Nanobody designs against an AraC domain transcriptional regulator

A tryptophan on one of the target's helices marked this site, with charged and small nonpolar side chains around it and the chain's N-terminal loop nearby. The target was an AraC domain transcriptional regulator from Eubacteriales Family XIII, possibly just one domain of the protein. All structures and effects on binding described here came from a prediction model, and none was measured in a laboratory.

Target sequence: MATLYDKNYELPKGCYGLTKPTYIVVTARIRAYPEFKRKIARIDDKSEINLTEDDILAKNCMQAFVDAIEAGTAWISEEYREPIWKYAIKHYEHGVTWEDIAEEYHYSSSHLRLQYVKFVYGVAFELGEII

Starting nanobody: QVQLQESGGGLVQAGSSLRLACAATGSISGIRIMGWYRQAPGKQRGMVAIIGSAGVTKYADSVKGRFTISRDNAKNTVYLQMNSLKPEDTATYYCHAEQPNFEGDTLKTYNYWGQGTQVTVSS

The predicted pose of the binder on its target:
């Protein structure tokens, strides 16, 4: 299976690449994915009478981040998508390390870290922050 | 489930053009990557061109500059414009779609394939 990542799309390069500030911001957004999902679910559980316009606006904003984060997984090489996703979801809230993932999936942690950079780049691209 | 239907294959002479189309139907929400793979007899199926929902494309080196992939998200259809065809392009061309499923910390990717359309390029 193929990935959207192209080796000619090398990171970081010039003003079009994945800068350190962008990496930090996008990584923080990825860490918030579980919280976005929980907040969206709470809004979805409201009856129409209790649903406010602020709820709708908040859900739309959080859904846009959820969509971009999910779309970013297409930038990871196919065989690494499951381990990278597990790391992305469990690292911040549950303390899962690259070494834990490397042991579970039988990959080197250096290869996993490279794939994670591709994931962050993909999410940044889907958010419109690379252009 | 997702169904993929290819069309546009055929027999042509070298230097000619063909345009393949692939329409996706069914439970198509969340399809991220669509594309074309090809397989000649005795060879492994290989990527020809892929396109993401935002329009990012990737091509096999052997077809760069000759083939163009495009996508109509409203119709969930991808096209492959194949120009300057060579005998080496002879293969069965398969449409492919990739649909991720996100359940908590688990990501499963479902892959769908069309039945294939034959492209034969004679000298």

Residues are numbered sequentially along each chain, without an antibody numbering scheme. Every change was to the nanobody, and each design was built on and compared with the reference, meaning the best design up to that point.

The first design combined Ile33→Thr in CDR1 with Asp105→Arg in CDR3. Ile33 had packed on target Leu4 and Ala74, while Asp105 lay against target Ile89 and formed a salt bridge with Lys90. Predicted affinity fell sharply, and no reliable complex emerged. Lost nonpolar packing or a positive charge facing the lysine could each have been responsible.

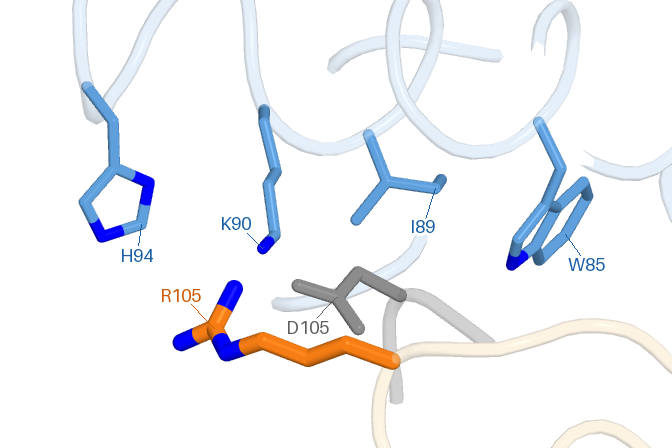
Asp105→Arg near target Trp85, Ile89 and Lys90, with the old side chain gray, the new one orange and target residues blue. These views use one predicted model apiece and draw its polar contacts as dashes; only those that persist from model to model count as bonds in the text.

Lys108→Tyr replaced a CDR3 residue that only grazed target Glu82. The predicted loss was large. The model could not place the nanobody with confidence, and so faint an original contact did little to explain why.

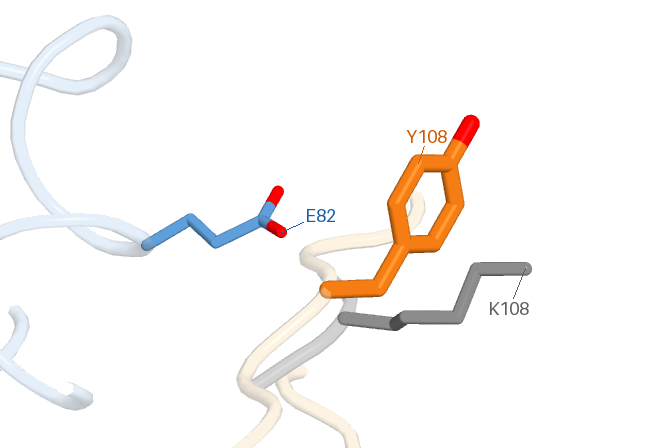
Lys108→Tyr beside target Glu82.

Next, Ile50→Val shortened a CDR2 side chain resting on target Ala2, and Thr106→Tyr enlarged a CDR3 residue at the edge of target Trp85. The pair was predicted to be very harmful. With no dependable pose, the effects of thinner packing and added bulk could not be separated.

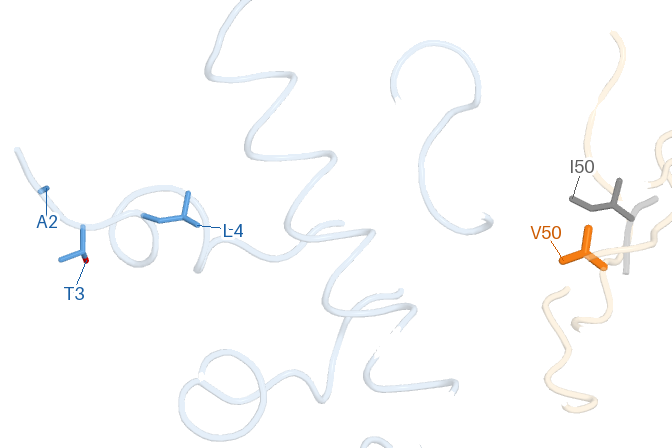
Ile50→Val beside target Ala2, Thr3 and Leu4.

Ala54→Ser altered a CDR2 residue in light contact with target Glu126. Predicted affinity rose, and this design became the reference. The serine formed a hydrogen bond to Glu126, suggesting that a small hydroxyl suited the carboxylate better than a methyl, although Ile33 lost its contact with target Leu4.

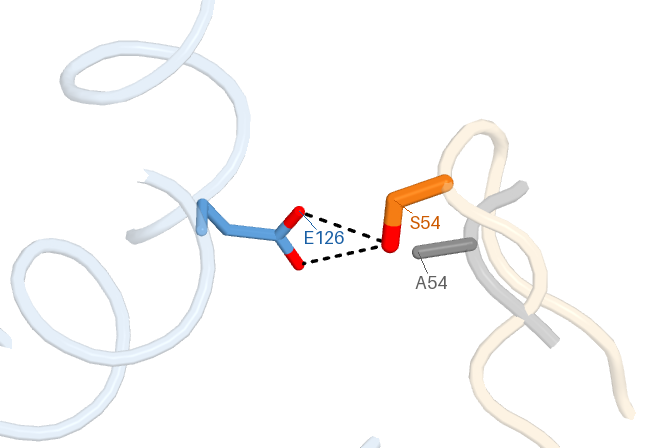
Ala54→Ser beside target Glu126.

Arg32→Tyr in CDR1 came with Pro100→Tyr in CDR3. The arginine had formed a salt bridge with target Glu70, and the proline had no stable partner. The result was a predicted gain, and both changes were kept. Tyr32 packed on target Glu70 and Ala71 and hydrogen-bonded to the glutamate, while Tyr100 covered target Thr73, Ala74 and Arg81 and hydrogen-bonded to the arginine. The rings probably helped by covering helical surface while still offering polar tips.

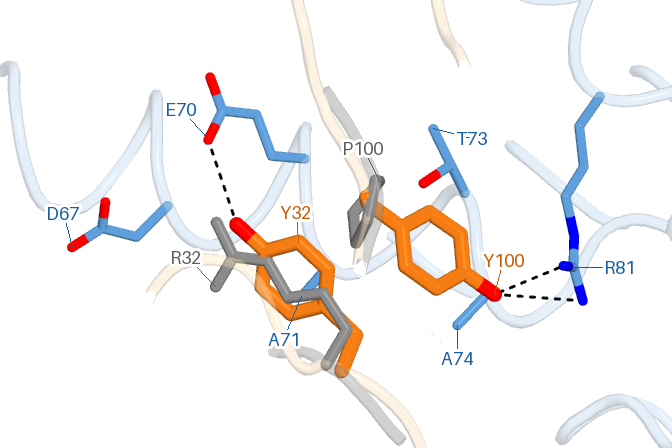
Arg32→Tyr and Pro100→Tyr among target Glu70, Ala71, Thr73, Ala74 and Arg81.

The following design joined Gly30→Lys, at a CDR1 position without a lasting contact, to Ser54→Thr, at the hydrogen bond to target Glu126. Together they were predicted to be helpful and entered the reference. Lys30 formed a salt bridge with target Glu70 as Tyr32 gave up its hydrogen bond there, and Thr54 merely brushed target Phe125 and Glu126. The new charge pair was a plausible source of the gain, but neither change was tested alone.

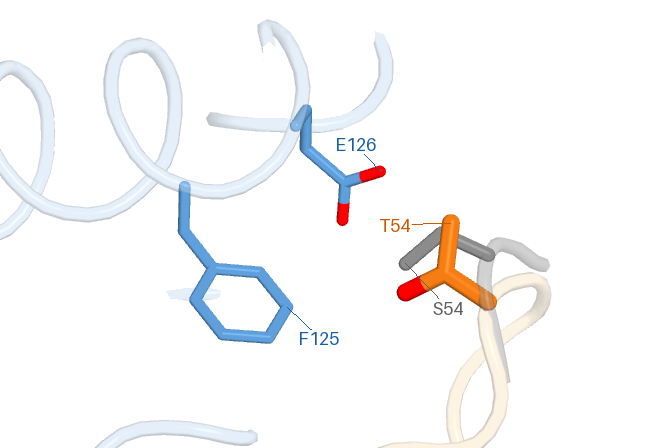
Ser54→Thr beside target Phe125 and Glu126.

Gly104→Tyr and Asp105→Pro altered adjacent CDR3 residues. The glycine backbone had hydrogen-bonded to target Trp85, and the aspartate had packed along target Lys86, Ile89 and Lys90, pairing with the last. A large predicted loss followed. Tyr104 reached target Pro34, Ile89 and His94, but the backbone bond and salt bridge both disappeared, and the new contacts apparently could not replace them.

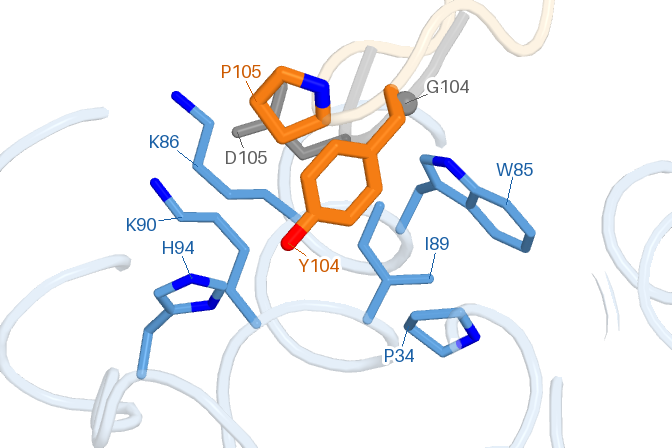
Gly104→Tyr and Asp105→Pro near target Pro34, Trp85, Ile89, Lys90 and His94.

Tyr100→Leu exchanged the ring lying across target Thr73, Ala74 and Arg81 for a branched aliphatic chain. Predicted affinity fell. Leucine kept only the Thr73 contact, which suggested that the tyrosine's reach and its hydrogen bond to Arg81 had been useful.

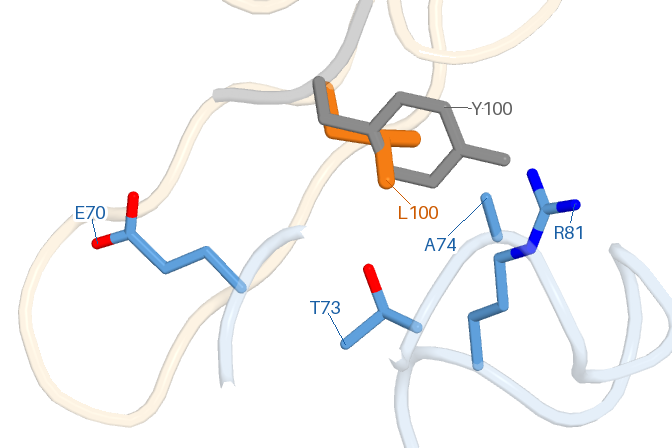
Tyr100→Leu among target Thr73, Ala74 and Arg81.

Ile28→Thr, at a CDR1 position with no consistent target contact, accompanied Leu107→Pro, where the CDR3 leucine sat against target Thr73, Arg81 and Trp85. This design was predicted to be very harmful. Thr28 found no partner, and Pro107 touched target Glu82 and Trp85. The nanobody shifted, losing the hydrogen bonds from its Tyr37 and Lys58 to the backbone of target Ala2 and Thr3. Proline may have distorted the loop, though its effect was not isolated.

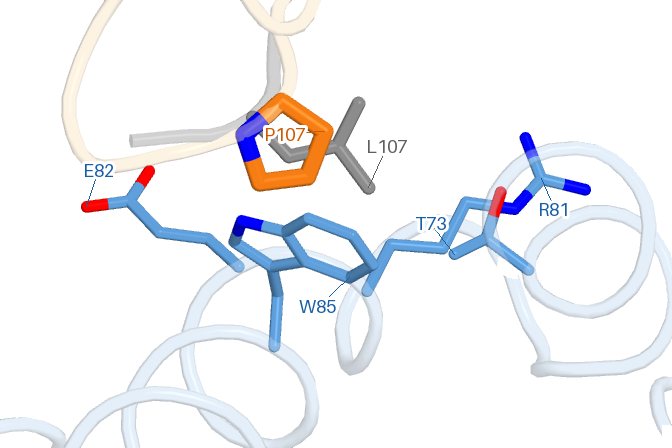
Leu107→Pro among target Thr73, Arg81, Glu82 and Trp85.

Tyr32→Lys put a positive charge where the ring had packed on target Glu70 and Ala71. The predicted loss was steep. Lys32 formed a salt bridge with Glu70 but gave up the packing. With Lys30 already pairing with that glutamate, a second charge was probably worth less than the ring.

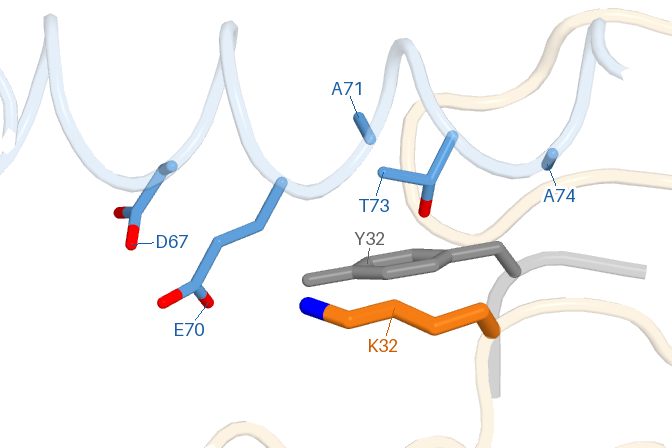
Tyr32→Lys beside target Glu70 and Ala71.

Phe102→Trp enlarged the CDR3 ring set among target Glu70, Thr73 and Trp85, while Asp105→Ser removed the charge facing target Lys90. Predicted affinity dropped far below that of the reference, and no trustworthy pose was found. Crowding, the missing salt bridge or both might have been the cause.

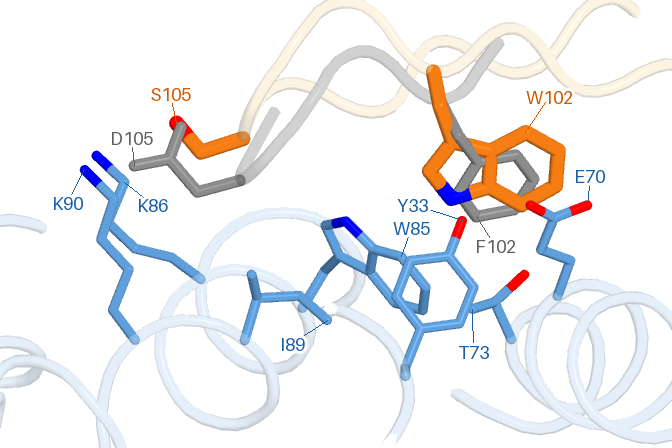
Phe102→Trp and Asp105→Ser near target Glu70, Thr73, Trp85 and Lys90.

His96→Met replaced a CDR3 residue packed on target Met1, and Phe102→Tyr added a hydroxyl to the ring beside target Thr73. The two produced a large predicted loss. Met96 only skimmed target Ala2, and the nanobody's Tyr37 and Ile50 lost their hold on that residue. Tyr102 hydrogen-bonded to target Thr73 and the Glu70 backbone but no longer packed on Thr73, so either position could have contributed.

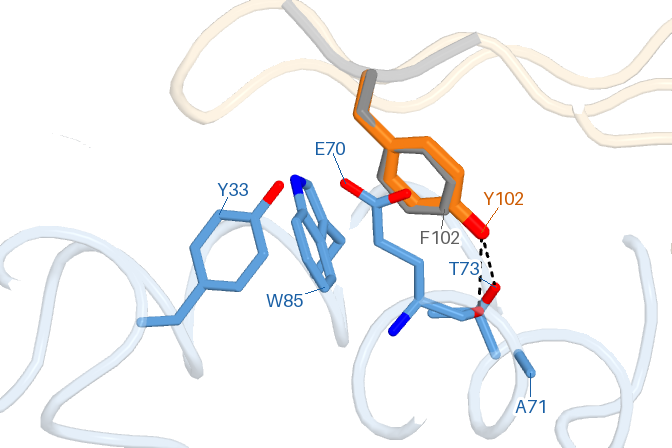
Phe102→Tyr among target Glu70, Thr73 and Trp85.

Leu107→Phe placed a ring where leucine had met target Thr73, Arg81 and Trp85. It was predicted to be very harmful. Phenylalanine kept those partners and added target Glu82, yet both backbone hydrogen bonds to the target's N-terminal loop vanished, as did His96's packing on target Met1. The extra bulk may have disturbed the fit at that other patch.

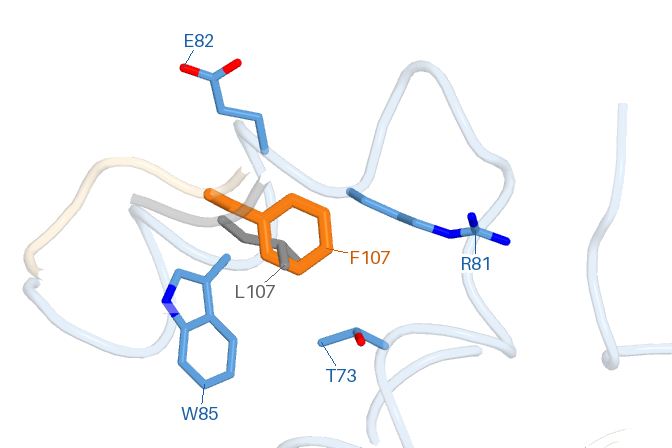
Leu107→Phe among target Thr73, Arg81, Glu82 and Trp85.

Phe102→Tyr was then made alone, at the ring touching target Glu70, Thr73 and Trp85. Predicted affinity fell steeply, so this change needed no help from Met96 to do damage. The hydroxyl again bonded to Thr73 and the Glu70 backbone, packing on Thr73 was lost, and the nanobody's Lys30 came close to the like-charged target Lys37. Snug nonpolar contact seemed to matter more here than added hydrogen bonds.

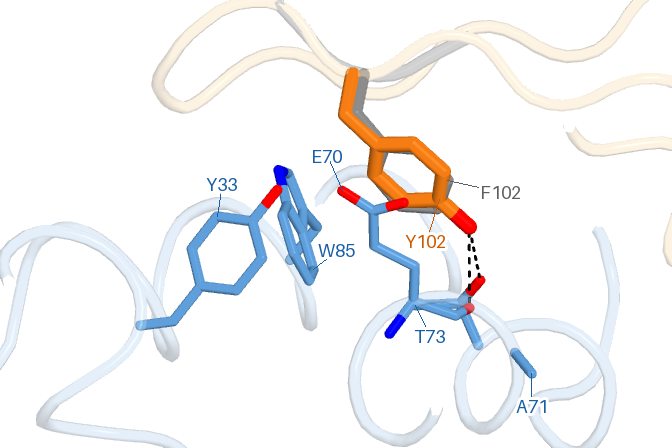
Phe102→Tyr with target Tyr33, Glu70, Thr73 and Trp85.

Tyr100→Lys replaced the ring bonded to target Arg81, and Gly104→Phe added a side chain where the backbone bonded to target Trp85. The outcome was a large predicted loss. Phe104 preserved that backbone bond and packed on target Pro34 and Ile89. Lys100 lost the tyrosine's hydrogen bond and set a positive charge beside Arg81, making repulsion a likely but unproven cause.

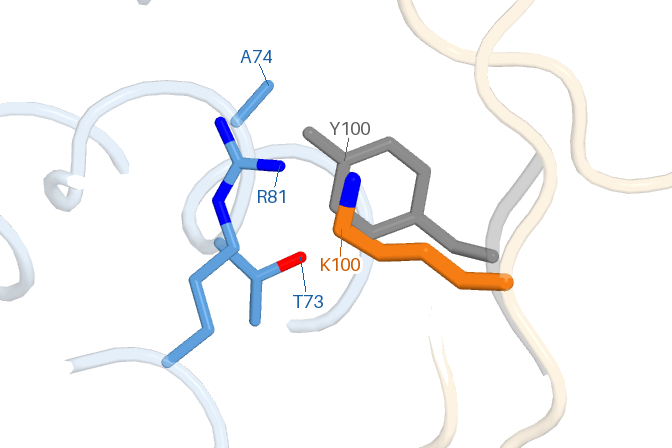
Tyr100→Lys among target Thr73, Ala74 and Arg81.

Gly52→Lys lengthened a CDR2 residue that scarcely reached target Leu4, and Phe102→Leu replaced the ring against target Glu70, Thr73 and Trp85. Predicted affinity fell a long way. Lys52 only grazed target Ala74 and Trp75, Leu102 lost Thr73, and the nanobody moved, breaking its backbone bonds to the target's N-terminal loop. Either a poorly accommodated lysine or an undersized leucine could have unseated it.

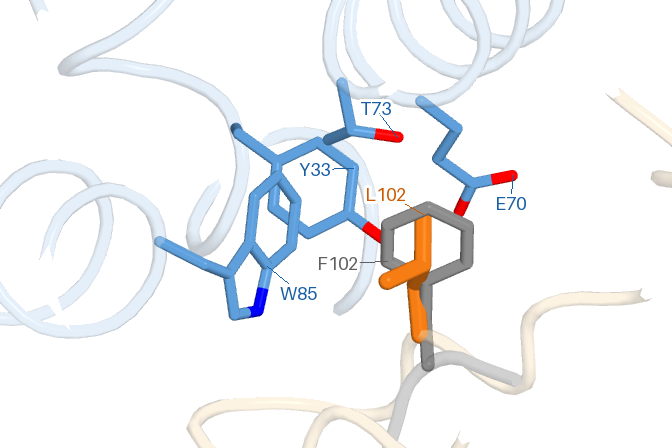
Phe102→Leu among target Glu70, Thr73 and Trp85.

Tyr32→Lys, at the ring on target Glu70 and Ala71, returned with Leu107→Ile, at the contact with target Thr73, Arg81 and Trp85. There was a predicted loss, though milder than with Lys32 alone. Ile107 retained leucine's partners and added target Glu82, while Lys32 hardly touched Glu70 and Lys30 lost its salt bridge. Isoleucine may have softened the damage, but it was never tried by itself.

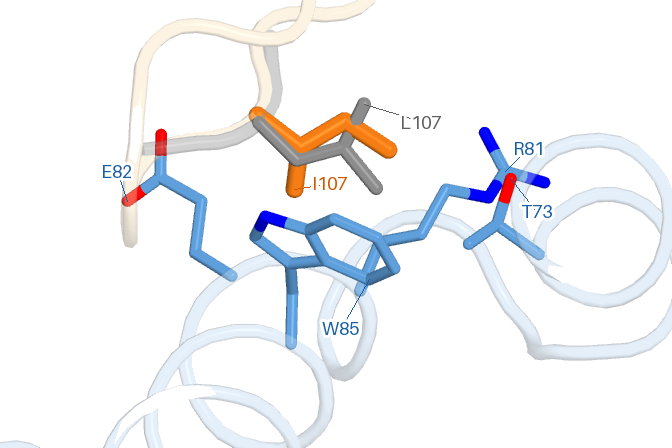
Leu107→Ile among target Thr73, Arg81, Glu82 and Trp85.

Glu98→Leu and Tyr100→Leu replaced two CDR3 partners of target Arg81, one forming a salt bridge and the other a hydrogen bond. Glu98 had also sat near the like-charged target Glu78. The combination was predicted to be very harmful. Leu98 packed on target Ala74 and Arg81, Leu100 made only glancing contacts, and the pose shifted, loosening the hold on the target's N-terminal loop. The loss exceeded that from Leu100 alone, suggesting that the salt bridge outweighed any repulsion from Glu78.

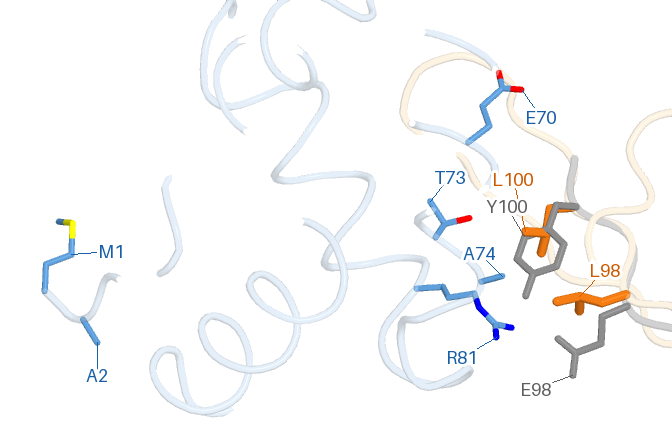
Glu98→Leu and Tyr100→Leu near target Thr73, Ala74 and Arg81.

The best design overall carried Gly30→Lys, Arg32→Tyr, Pro100→Tyr and Thr54, reached from alanine by way of serine. It showed a large predicted gain over the start, with a confidently modelled interface.

Final nanobody: QVQLQESGGGLVQAGSSLRLACAATGSISKIYIMGWYRQAPGKQRGMVAIIGSTGVTKYADSVKGRFTISRDNAKNTVYLQMNSLKPEDTATYYCHAEQYNFEGDTLKTYNYWGQGTQVTVSS

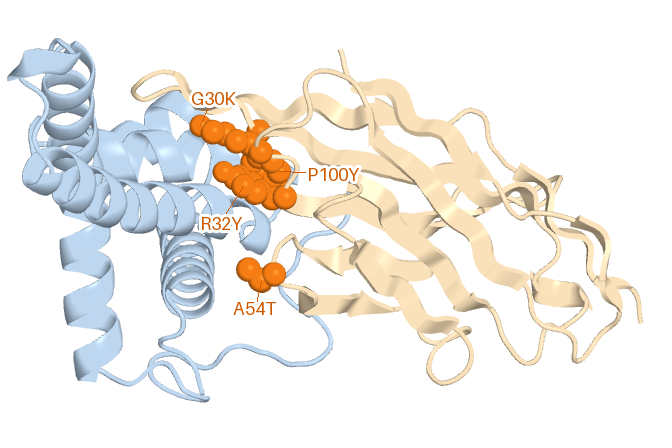
The final complex, with the target pale blue, the nanobody pale orange and side chains that differ from the start as orange spheres.

The predictions favored a CDR3 closely fitted around target Thr73, Arg81 and Trp85: phenylalanine at 102, leucine at 107, and Tyr100 and Glu98 as polar partners for the arginine. They also favored keeping the backbone bond from position 104 to target Trp85 and an acid at 105 facing target Lys90, although neither position was changed alone. At target Glu70 and Ala71, the preferred arrangement was Lys30 for charge and Tyr32 for packing, and near target Glu126 it was a small hydroxyl side chain at 54. The nanobody's Tyr37, Ile50, Lys58 and His96 held the target's N-terminal loop, a grip that weakened in several poorer designs. The predictions argued against a hydroxyl on the ring at 102, a ring at 107 or 108, lysine at 32 and leucine at 100, and less directly against positive charges facing target Arg81 or Lys90.